Interviewer: The target is a BON domain-containing protein from Planctomycetota.

Target sequence: MDLRIQDRASKQIAECVERLVRSRTGGRIRNLKVEVTNREIILSGRTTTYYDKQLATHAALAALEDFSLTNEIEVC

Starting antibody Fv, numbered sequentially along each chain, heavy (H:) and light (L:): VH: EVQLVESGAEVKKPGSSVKVSCKASGGTYEISTISWVRQAPGQGLEWMGRILVILDITRYAQKFQGRVTITADESTSTAYMELSSLRSEDTAVYYCARTIVTEEGGIRQYWGQGTTVTVSS VL: QSALTQPASVSGSLGQSVTISCTGTSSNIGGLGVVSWYQQHPGKAPNLMIYDTDKQPGVSNRFSGSKSGNTASLTISGLQAEDEADYYCSSLDRSFERVFGGGTKLTVL

Predicted starting complex, target first:
């Protein structure tokens, strides 16, 4: 895969996942960051409930069912 | 209004192949997953596989691995499903479905009308 | 044998509520999940009702989905004649493949 194409696609995918995560969590995750690399989605940010962290996981999986997911969102 | 239009009905002989097309009308294949699901007469839904179009990532149900090929052509907004080595039990309606995440952050899924494939001698 | 078990049929009277169960394992509903529910009227393509926790636009508030352990449920309240259809559940499994239930025929009496 051309590295230029992969980089653009990864950004588009990250934006797509971010929209769904923000929508499902009502924007309650502060500093939400979505990274997409090598068939992996990495979520980071901060929230106050495990429920919102779990919603973020489900949203990411619902958006891209072919990617592994690492949810590094901190509950504090 | 997004609409998925599948190719017309097919009558095939055992051992042959069929290729069904699924064209998005009035929309694009931006960030979308195209899934293929079949339904034999009087039976339930059976997932065959999917393609994430932007990265050309495919996944096939284990049952169809080796016989199914799913592809997409972004320039024509068309996805394809090819099933080889056809048997009589492959007689079914073949559906395509497009799943997207909207700009508003929701999930939408659109289904084609179905393509009837009949495998008989 | 379907990977997810649904009752073959359920029935209810107009205005009543019914629940359609969908039972899997820790490898699907109890694992990754992403459970979806579909309605299919005779001769028509399936229609997505609920994807994971996201109820689709135009789907009545009478439809609700829930999940506990390895079982997902679709509850339809205030039954109406047009609810008579086949209903399928699906789930993402541990191999990232989709699996469907066998389907449930809902009859409105």
């Amino acid at each position: 895969m051309d590295l230029r194409i992969q980089d653009r696609a990864s950004k588009q995918i990250a934006e797509c996942v971010e929209r769904l995560v923000r929508s499902r969590t009502g924007g309650r995750i502060r500093n939400l960051k979505v990274e997409v690399t090598n068939r992996e989605i990495i979520l980071s940010g901060r929230t106050t409930t495990y429920y919102d962290k779990q919603l973020a996981t489900h949203a990411a999986l619902a958006a891209l069912e072919d990617f592994s997911l690492t949810n590094e969102i901190e509950v504090c | 209004e997004v609409q998925l239009v599948e190719s017309g009905a097919e009558v095939k002989k055992p051992g042959s192949s069929v290729k069904v097309s699924c064209k998005a009308s009035g929309g694009t294949y931006e960030i979308s997953t195209i899934s293929w699901v079949r339904q034999a007469p009087g039976q339930g839904l059976e997932w065959m596989g999917r393609i994430l179009v932007i990265l050309d990532i495919t996944r096939y149900a284990q049952k169809f691995q080796g016989r199914v090929t799913i592809t997409a052509d972004e320039s024509t907004s068309t996805a394809y499903m090819e099933l080889s080595s056809l048997r009589s039990e492959d007689t079914a309606v073949y559906y395509c479905a497009r799943t997207i995440v909207t700009e508003e952050g929701g999930i939408r899924q659109y289904w084609g009308q179905g393509t009837t494939v009949t495998v008989s001698s | 044998q379907s990977a997810l078990t649904q009752p073959a049929s359920v029935s209810g009277s107009l205005g009543q509520s019914v629940t359609i169960s969908c039972t899997g394992t820790s490898s699907n509903i109890g694992g990754l999940g992403v459970v979806s529910w579909y309605q299919q009227h005779p001769g028509k393509a399936p229609n997505l009702m609920i994807y994971d926790t996201d109820k689709q636009p135009g789907v009545s508030n009478r439809f609700s989905g829930s999940k506990s352990g390895n079982t997902a449920s679709l509850t339809i309240s205030g039954l109406q004649a047009e609810d008579e259809a086949d209903y399928y559940c699906s789930s993402l499994d541990r191999s990232f493949e989709r699996v469907f239930g066998g389907g449930t025929k809902l009859t409105v009496l």

Designer: The structures and outcomes here all come from computational predictions of the interface, not from measurements.

Interviewer: The first trial is L:p.Asp52Glu, in CDR-L2. Is this variant worse at binding than our baseline, the starting design?

Designer: Yes, it is predicted to be worse. L:Asp52 forms a salt bridge with target Arg24 and rests against target His58. Glutamate keeps the charge but carries it farther from the backbone, which may spoil the fit. That is only an inference, since the variant cannot be placed reliably on the target. The aspartate stays.

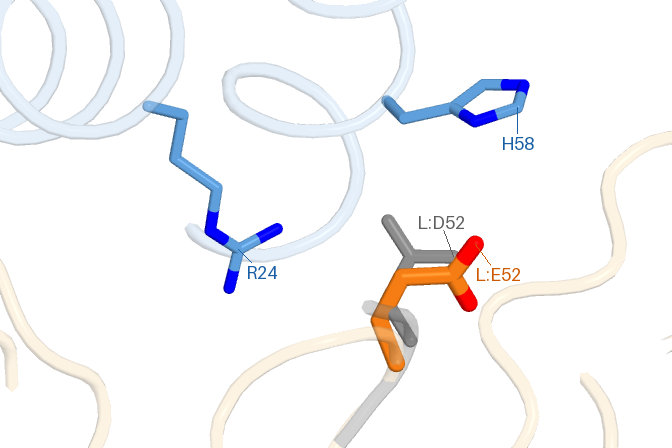
L:p.Asp52Glu beside target Arg24 and His58, with the old side chain in gray, the new one in orange and target residues in blue. Each close-up shows one of several predicted models, with close polar atoms joined by dashes; the description keeps to bonds found in a majority of the models.

Interviewer: Is H:p.Ile107Asp, in CDR-H3, tolerated without loss of affinity?

Designer: No, predicted affinity falls. H:Ile107 lies against target Leu20 and Ala62, nonpolar residues on the helices. Burying a carboxylate there would strip away its water without offering a compensating charge, which is a plausible cause, though there is no trustworthy bound structure to confirm it. The baseline is unchanged.

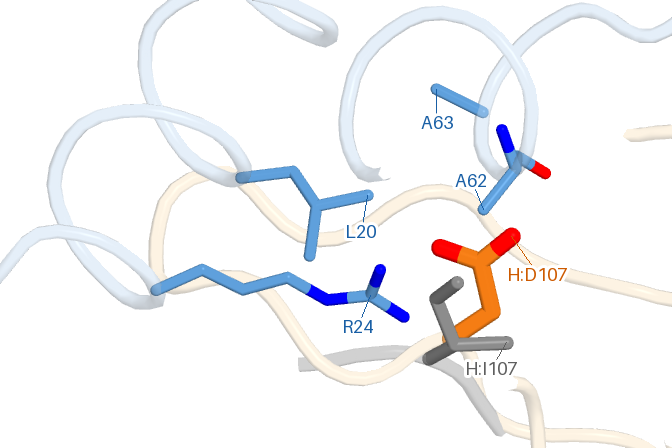
H:p.Ile107Asp, with the variant laid onto the earlier design's pose, near target Leu20, Arg24, Ala62 and Ala63.

Interviewer: Is L:p.Phe96Arg, in CDR-L3, something I'd regret ordering, binding-wise?

Designer: No, it improves predicted binding by a large margin. L:Phe96 leans on Glu65 and Phe67 in a target loop, whereas L:Arg96 hydrogen-bonds to the backbone of those same residues. Arginine is a long, positively charged hydrogen-bond donor, which probably suits this acidic loop better than a nonpolar ring does. The gain comes even though H:Arg50 loses its own hydrogen bond to the backbone of target Glu65. This variant becomes the baseline.

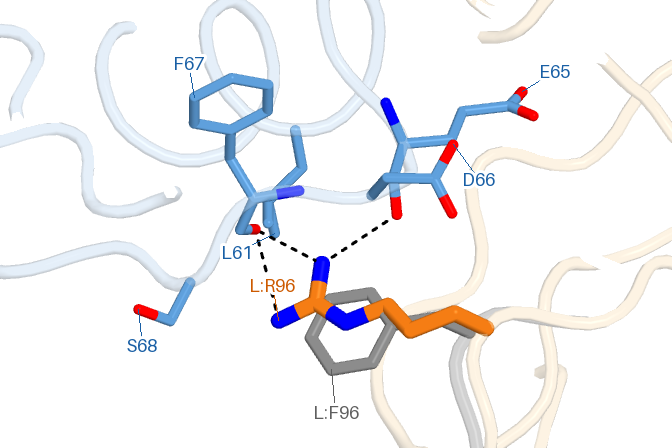
L:p.Phe96Arg with target Leu61, Glu65, Asp66, Phe67 and Ser68.

Interviewer: At the same position, how would you describe the impact of L:p.Arg96Lys on binding?

Designer: Most likely negligible, by the predictions. L:Lys96 keeps the hydrogen bond to the backbone of target Phe67, gives up the one to Glu65 and settles against Asp66. Elsewhere, L:Asp52 and the backbone of L:Leu32 gain hydrogen bonds to target His58. Either long, positive donor seems to serve at this loop. With no clear gain, the baseline keeps arginine.

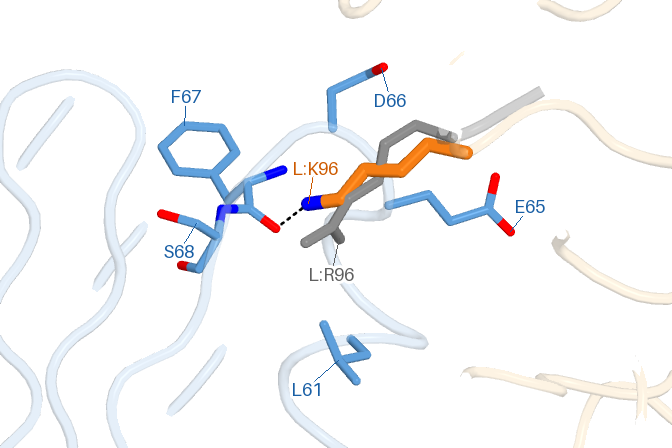
L:p.Arg96Lys with target Leu61, Glu65, Asp66, Phe67 and Ser68.

Interviewer: Is the L:p.Asp52His variant worse at binding than the baseline?

Designer: Yes, its computed binding is weaker. In this baseline, L:Asp52 touches target Arg24 and Ala62 and forms a salt bridge with that arginine. L:His52 sits against target His58 instead, and the bridge is gone.

Other contacts shift too. L:Asp54 meets target Arg24 and H:Leu55 meets Phe67, while L:Val34 leaves target Leu61 and the H:Gly105 backbone loses its hydrogen bond to Ser23. Losing the negative charge is a likely cause, but since glutamate also does worse, aspartate's short reach probably matters as well. The edit is dropped.

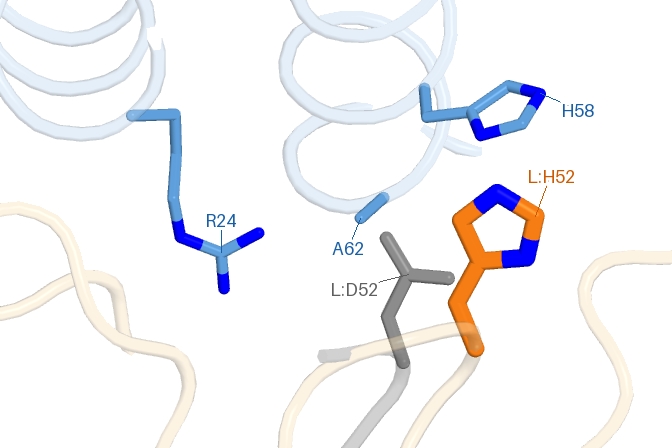
L:p.Asp52His with target Arg24, His58 and Ala62.

Interviewer: Can CDR-H2 take H:p.Leu55Asp without losing affinity?

Designer: No, and the predicted loss is large. H:Leu55 nestles against Ala9 and Ile13 on a target helix, while H:Asp55 reaches only Ala9. L:Asp52 also loses its close packing with target Arg24. The likely problem is that a short, charged side chain gives up the hydrophobic contact with target Ile13 and puts a carboxylate against a nonpolar surface. Leucine stays.

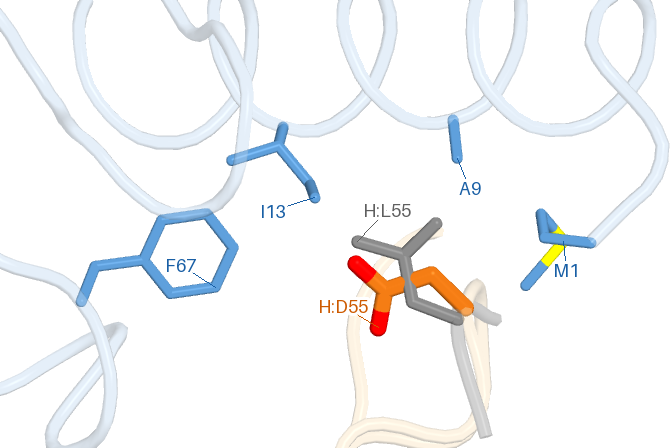
H:p.Leu55Asp with target Met1, Ala9, Ile13 and Phe67.

Interviewer: Would I regret ordering L:p.Leu92Glu, in CDR-L3?

Designer: Probably, because modelled binding gets worse. L:Leu92 lies alongside target Glu65. L:Glu92 keeps that contact but brings negative charges close together. L:Arg96 gains contact with target Glu65 and a hydrogen bond to the backbone of Leu64, yet the repulsion appears to outweigh them. The baseline retains leucine.

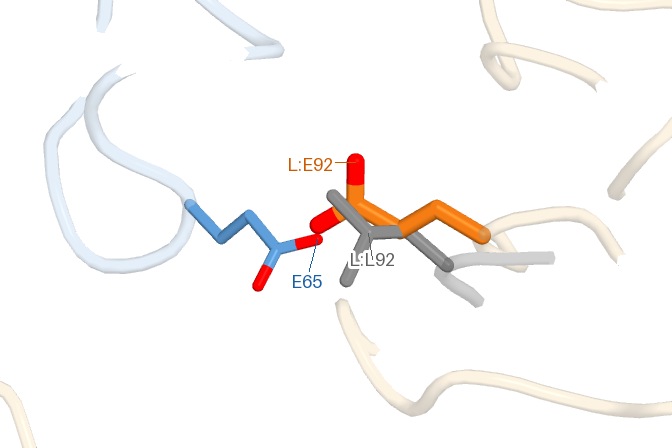
L:p.Leu92Glu beside target Glu65.

Interviewer: What impact does H:p.Ile31Phe, in CDR-H1, have on binding?

Designer: A negative one, the predictions suggest. H:Ile31 fits against Gln12, Ile13 and Cys16 along a target helix. H:Phe31 holds on to Ile13 and Cys16 but loses Gln12. In CDR-H3, the H:Glu103 backbone gains a hydrogen bond to target Arg19, and the H:Gly105 backbone loses one to Ser23. Both side chains are hydrophobic, so shape is the likelier issue: a broad, flat ring may follow this helix less well than a compact, branched group. The edit is not kept.

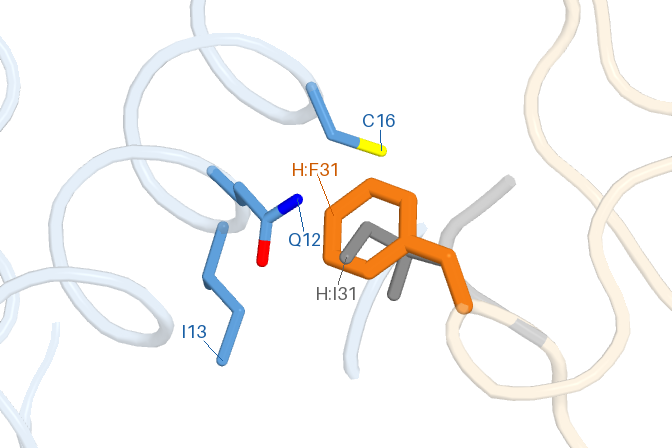
H:p.Ile31Phe with target Gln12, Ile13 and Cys16.

Interviewer: Does L:p.Arg98Trp, in CDR-L3, bind worse than the baseline?

Designer: No, it is predicted to bind better. L:Arg98 makes a salt bridge with target Glu65, and L:Trp98 makes a hydrogen bond to it instead. H:Leu55 gains contact with target Phe67, and the L:Leu32 backbone bonds to His58. In exchange, H:Val101 leaves target Ala63, L:Val34 leaves Leu61, and H:Gly105 loses its backbone bond to Ser23.

The indole NH may satisfy the glutamate while the ring seats the binder differently, though these mixed changes do not settle the cause. A salt bridge is not automatically the best way to meet a charged residue. This is the new baseline.

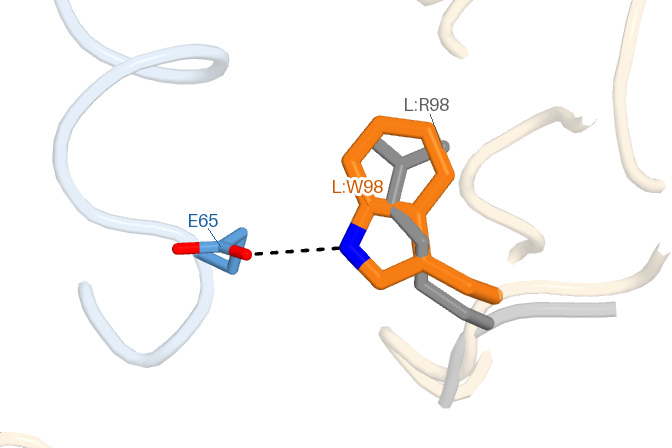
L:p.Arg98Trp beside target Glu65.

Interviewer: Is L:p.Val34Leu, in CDR-L1, tolerated without loss of affinity?

Designer: Yes, with predicted affinity about unchanged. L:Val34 contacts target Ala62, and the longer L:Leu34 extends to His58 and Leu61 on the same helix. The H:Gly105 backbone also regains its hydrogen bond to target Ser23. Touching more of the target brings no clear benefit here, so valine remains.

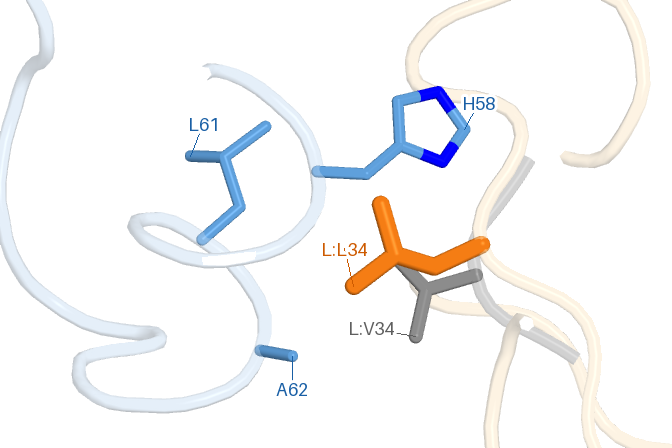
L:p.Val34Leu with target His58, Leu61 and Ala62.

Interviewer: Is L:p.Val34Trp an order I'd regret?

Designer: Probably, as binding is expected to weaken. L:Trp34 adds target Leu61 to valine's contact with Ala62, but the H:Val101 backbone loses its hydrogen bond to target Arg19. Since leucine is accommodated, the much bulkier indole may exceed the available room and disturb CDR-H3. The baseline stays as it is.

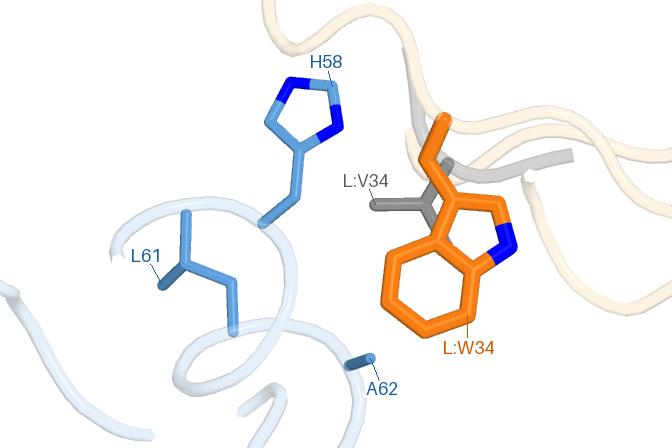
L:p.Val34Trp with target His58, Leu61 and Ala62.

Interviewer: How would you describe the impact of H:p.Glu30Pro, in CDR-H1?

Designer: Most likely positive for predicted binding. H:Glu30 has no consistent contact with the target, whereas H:Pro30 rests on its Gln12 and Cys16. Next door, H:Ile31 trades target Gln12 for Leu64. H:Ile107 gains target Ala63, the hydrogen bond to target Arg19 passes from the backbone of H:Val101 to that of H:Glu103, and H:Arg59 no longer sits close to the like-charged target Arg39.

Proline offers a small nonpolar ring and restricts the backbone, so it may both add contact and hold the loop in a useful shape. The edit joins the baseline.

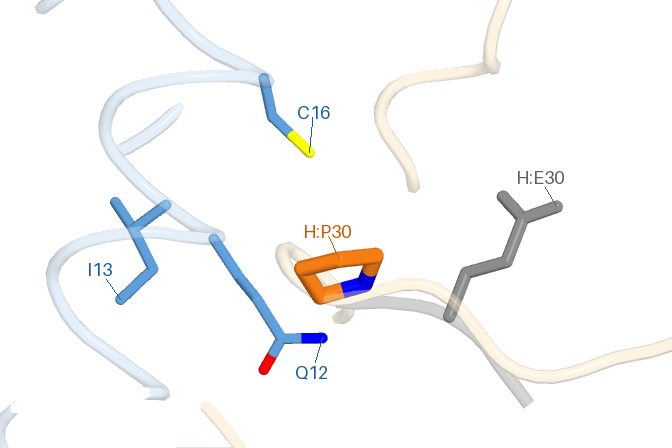
H:p.Glu30Pro, with the earlier binder laid onto the variant's pose, near target Gln12, Ile13 and Cys16.

Interviewer: Is the L:p.Val34Ile variant worse at binding than that baseline?

Designer: No, they are predicted to be comparable. L:Val34 now only grazes target His58 and Ala62, while L:Ile34 makes fuller contact with Leu61 and Ala62. As with leucine, a slightly larger aliphatic side chain seems to fit without adding much. Valine is carried forward.

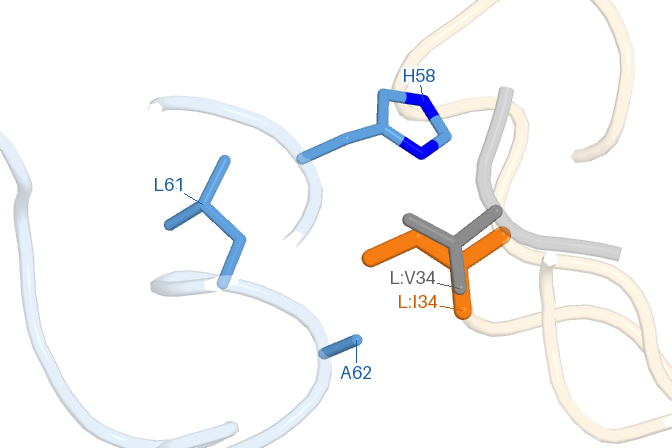
L:p.Val34Ile with target His58, Leu61 and Ala62.

Interviewer: Does CDR-H3 tolerate H:p.Gly106Lys without loss of affinity?

Designer: Yes, computed affinity is about the same. H:Gly106 makes no lasting contact, and H:Lys106 merely brushes target Ser23, while the neighbouring H:Gly105 backbone gains a hydrogen bond to that serine. The new charge finds no acidic partner on the target, which may be why it changes so little. The baseline keeps glycine.

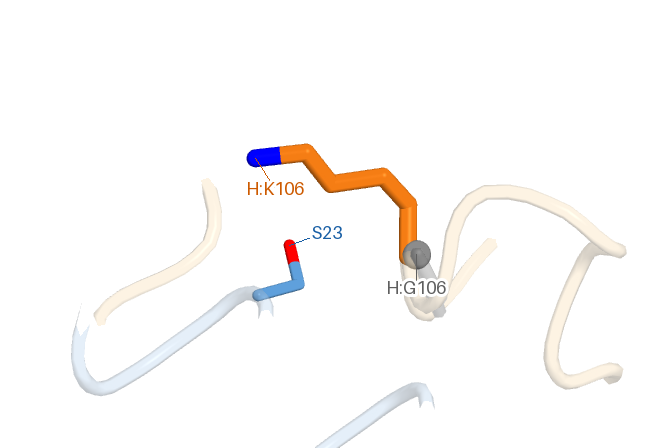
H:p.Gly106Lys beside target Ser23.

Interviewer: Binding-wise, would I regret ordering H:p.Ile107Leu?

Designer: Not really, since predicted binding is essentially unchanged. H:Ile107 covers target Leu20, Ala62 and Ala63. H:Leu107 keeps Leu20 and Ala62, and the H:Thr102 backbone gains a hydrogen bond to target Arg19. Set beside the aspartate trial, this suggests that nonpolar character matters more here than exact branching. Isoleucine stays.

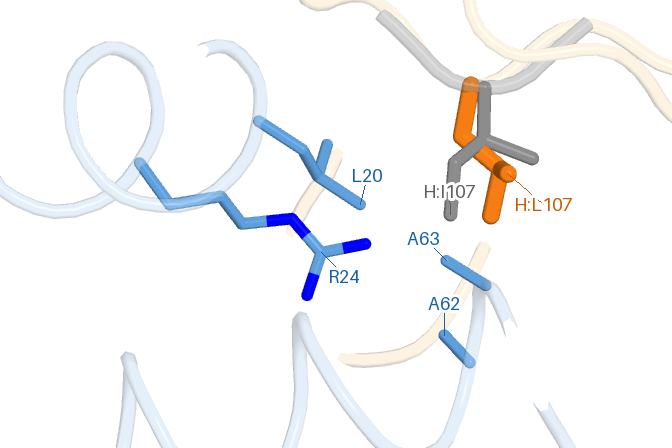
H:p.Ile107Leu with target Leu20, Arg24, Ala62 and Ala63.

Interviewer: Which design ranks best overall?

Designer: The one carrying L:p.Phe96Arg, L:p.Arg98Trp and H:p.Glu30Pro. It is predicted to bind far better than the start, and its interface is modelled with confidence.

Its sequence: VH: EVQLVESGAEVKKPGSSVKVSCKASGGTYPISTISWVRQAPGQGLEWMGRILVILDITRYAQKFQGRVTITADESTSTAYMELSSLRSEDTAVYYCARTIVTEEGGIRQYWGQGTTVTVSS VL: QSALTQPASVSGSLGQSVTISCTGTSSNIGGLGVVSWYQQHPGKAPNLMIYDTDKQPGVSNRFSGSKSGNTASLTISGLQAEDEADYYCSSLDRSREWVFGGGTKLTVL

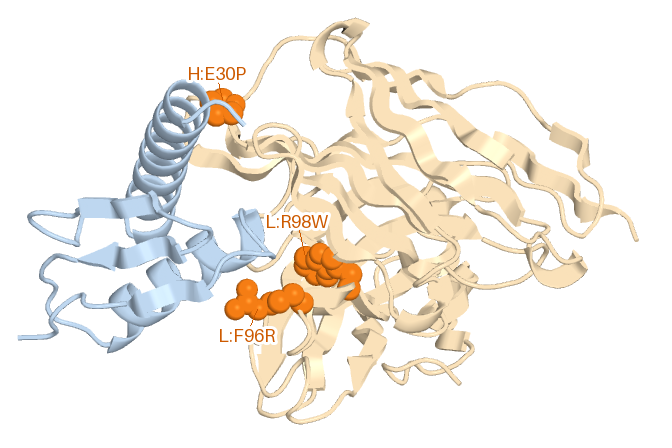
The whole final complex, with the target in pale blue, the binder in pale orange and the side chains that differ from the start as orange spheres.

Interviewer: So what does this target want from a binder?

Designer: Against the helices, the predictions favor compact nonpolar side chains. H:Pro30, H:Ile31, H:Ile54 and H:Leu55 together cover target Ala9, Gln12, Ile13 and Cys16, while H:Val101 and H:Ile107 meet around target Leu20. H:Leu52 and H:Ile57 extend this surface to Phe67 in the target loop.

At the acidic part of that loop, they favor hydrogen-bond donors: arginine or lysine at L:96 for the target backbone, and tryptophan at L:98 for target Glu65. H:Arg50 and H:Arg59 form salt bridges with target Asp66, though no trial tests them. Opposite target Arg24, aspartate at L:52 does better than glutamate or histidine.

The predictions argue against acidic side chains at H:55, H:107 and L:92, and against phenylalanine at H:31 or tryptophan at L:34. They leave room, without clear gain, for leucine or isoleucine at L:34, leucine at H:107 and lysine at H:106.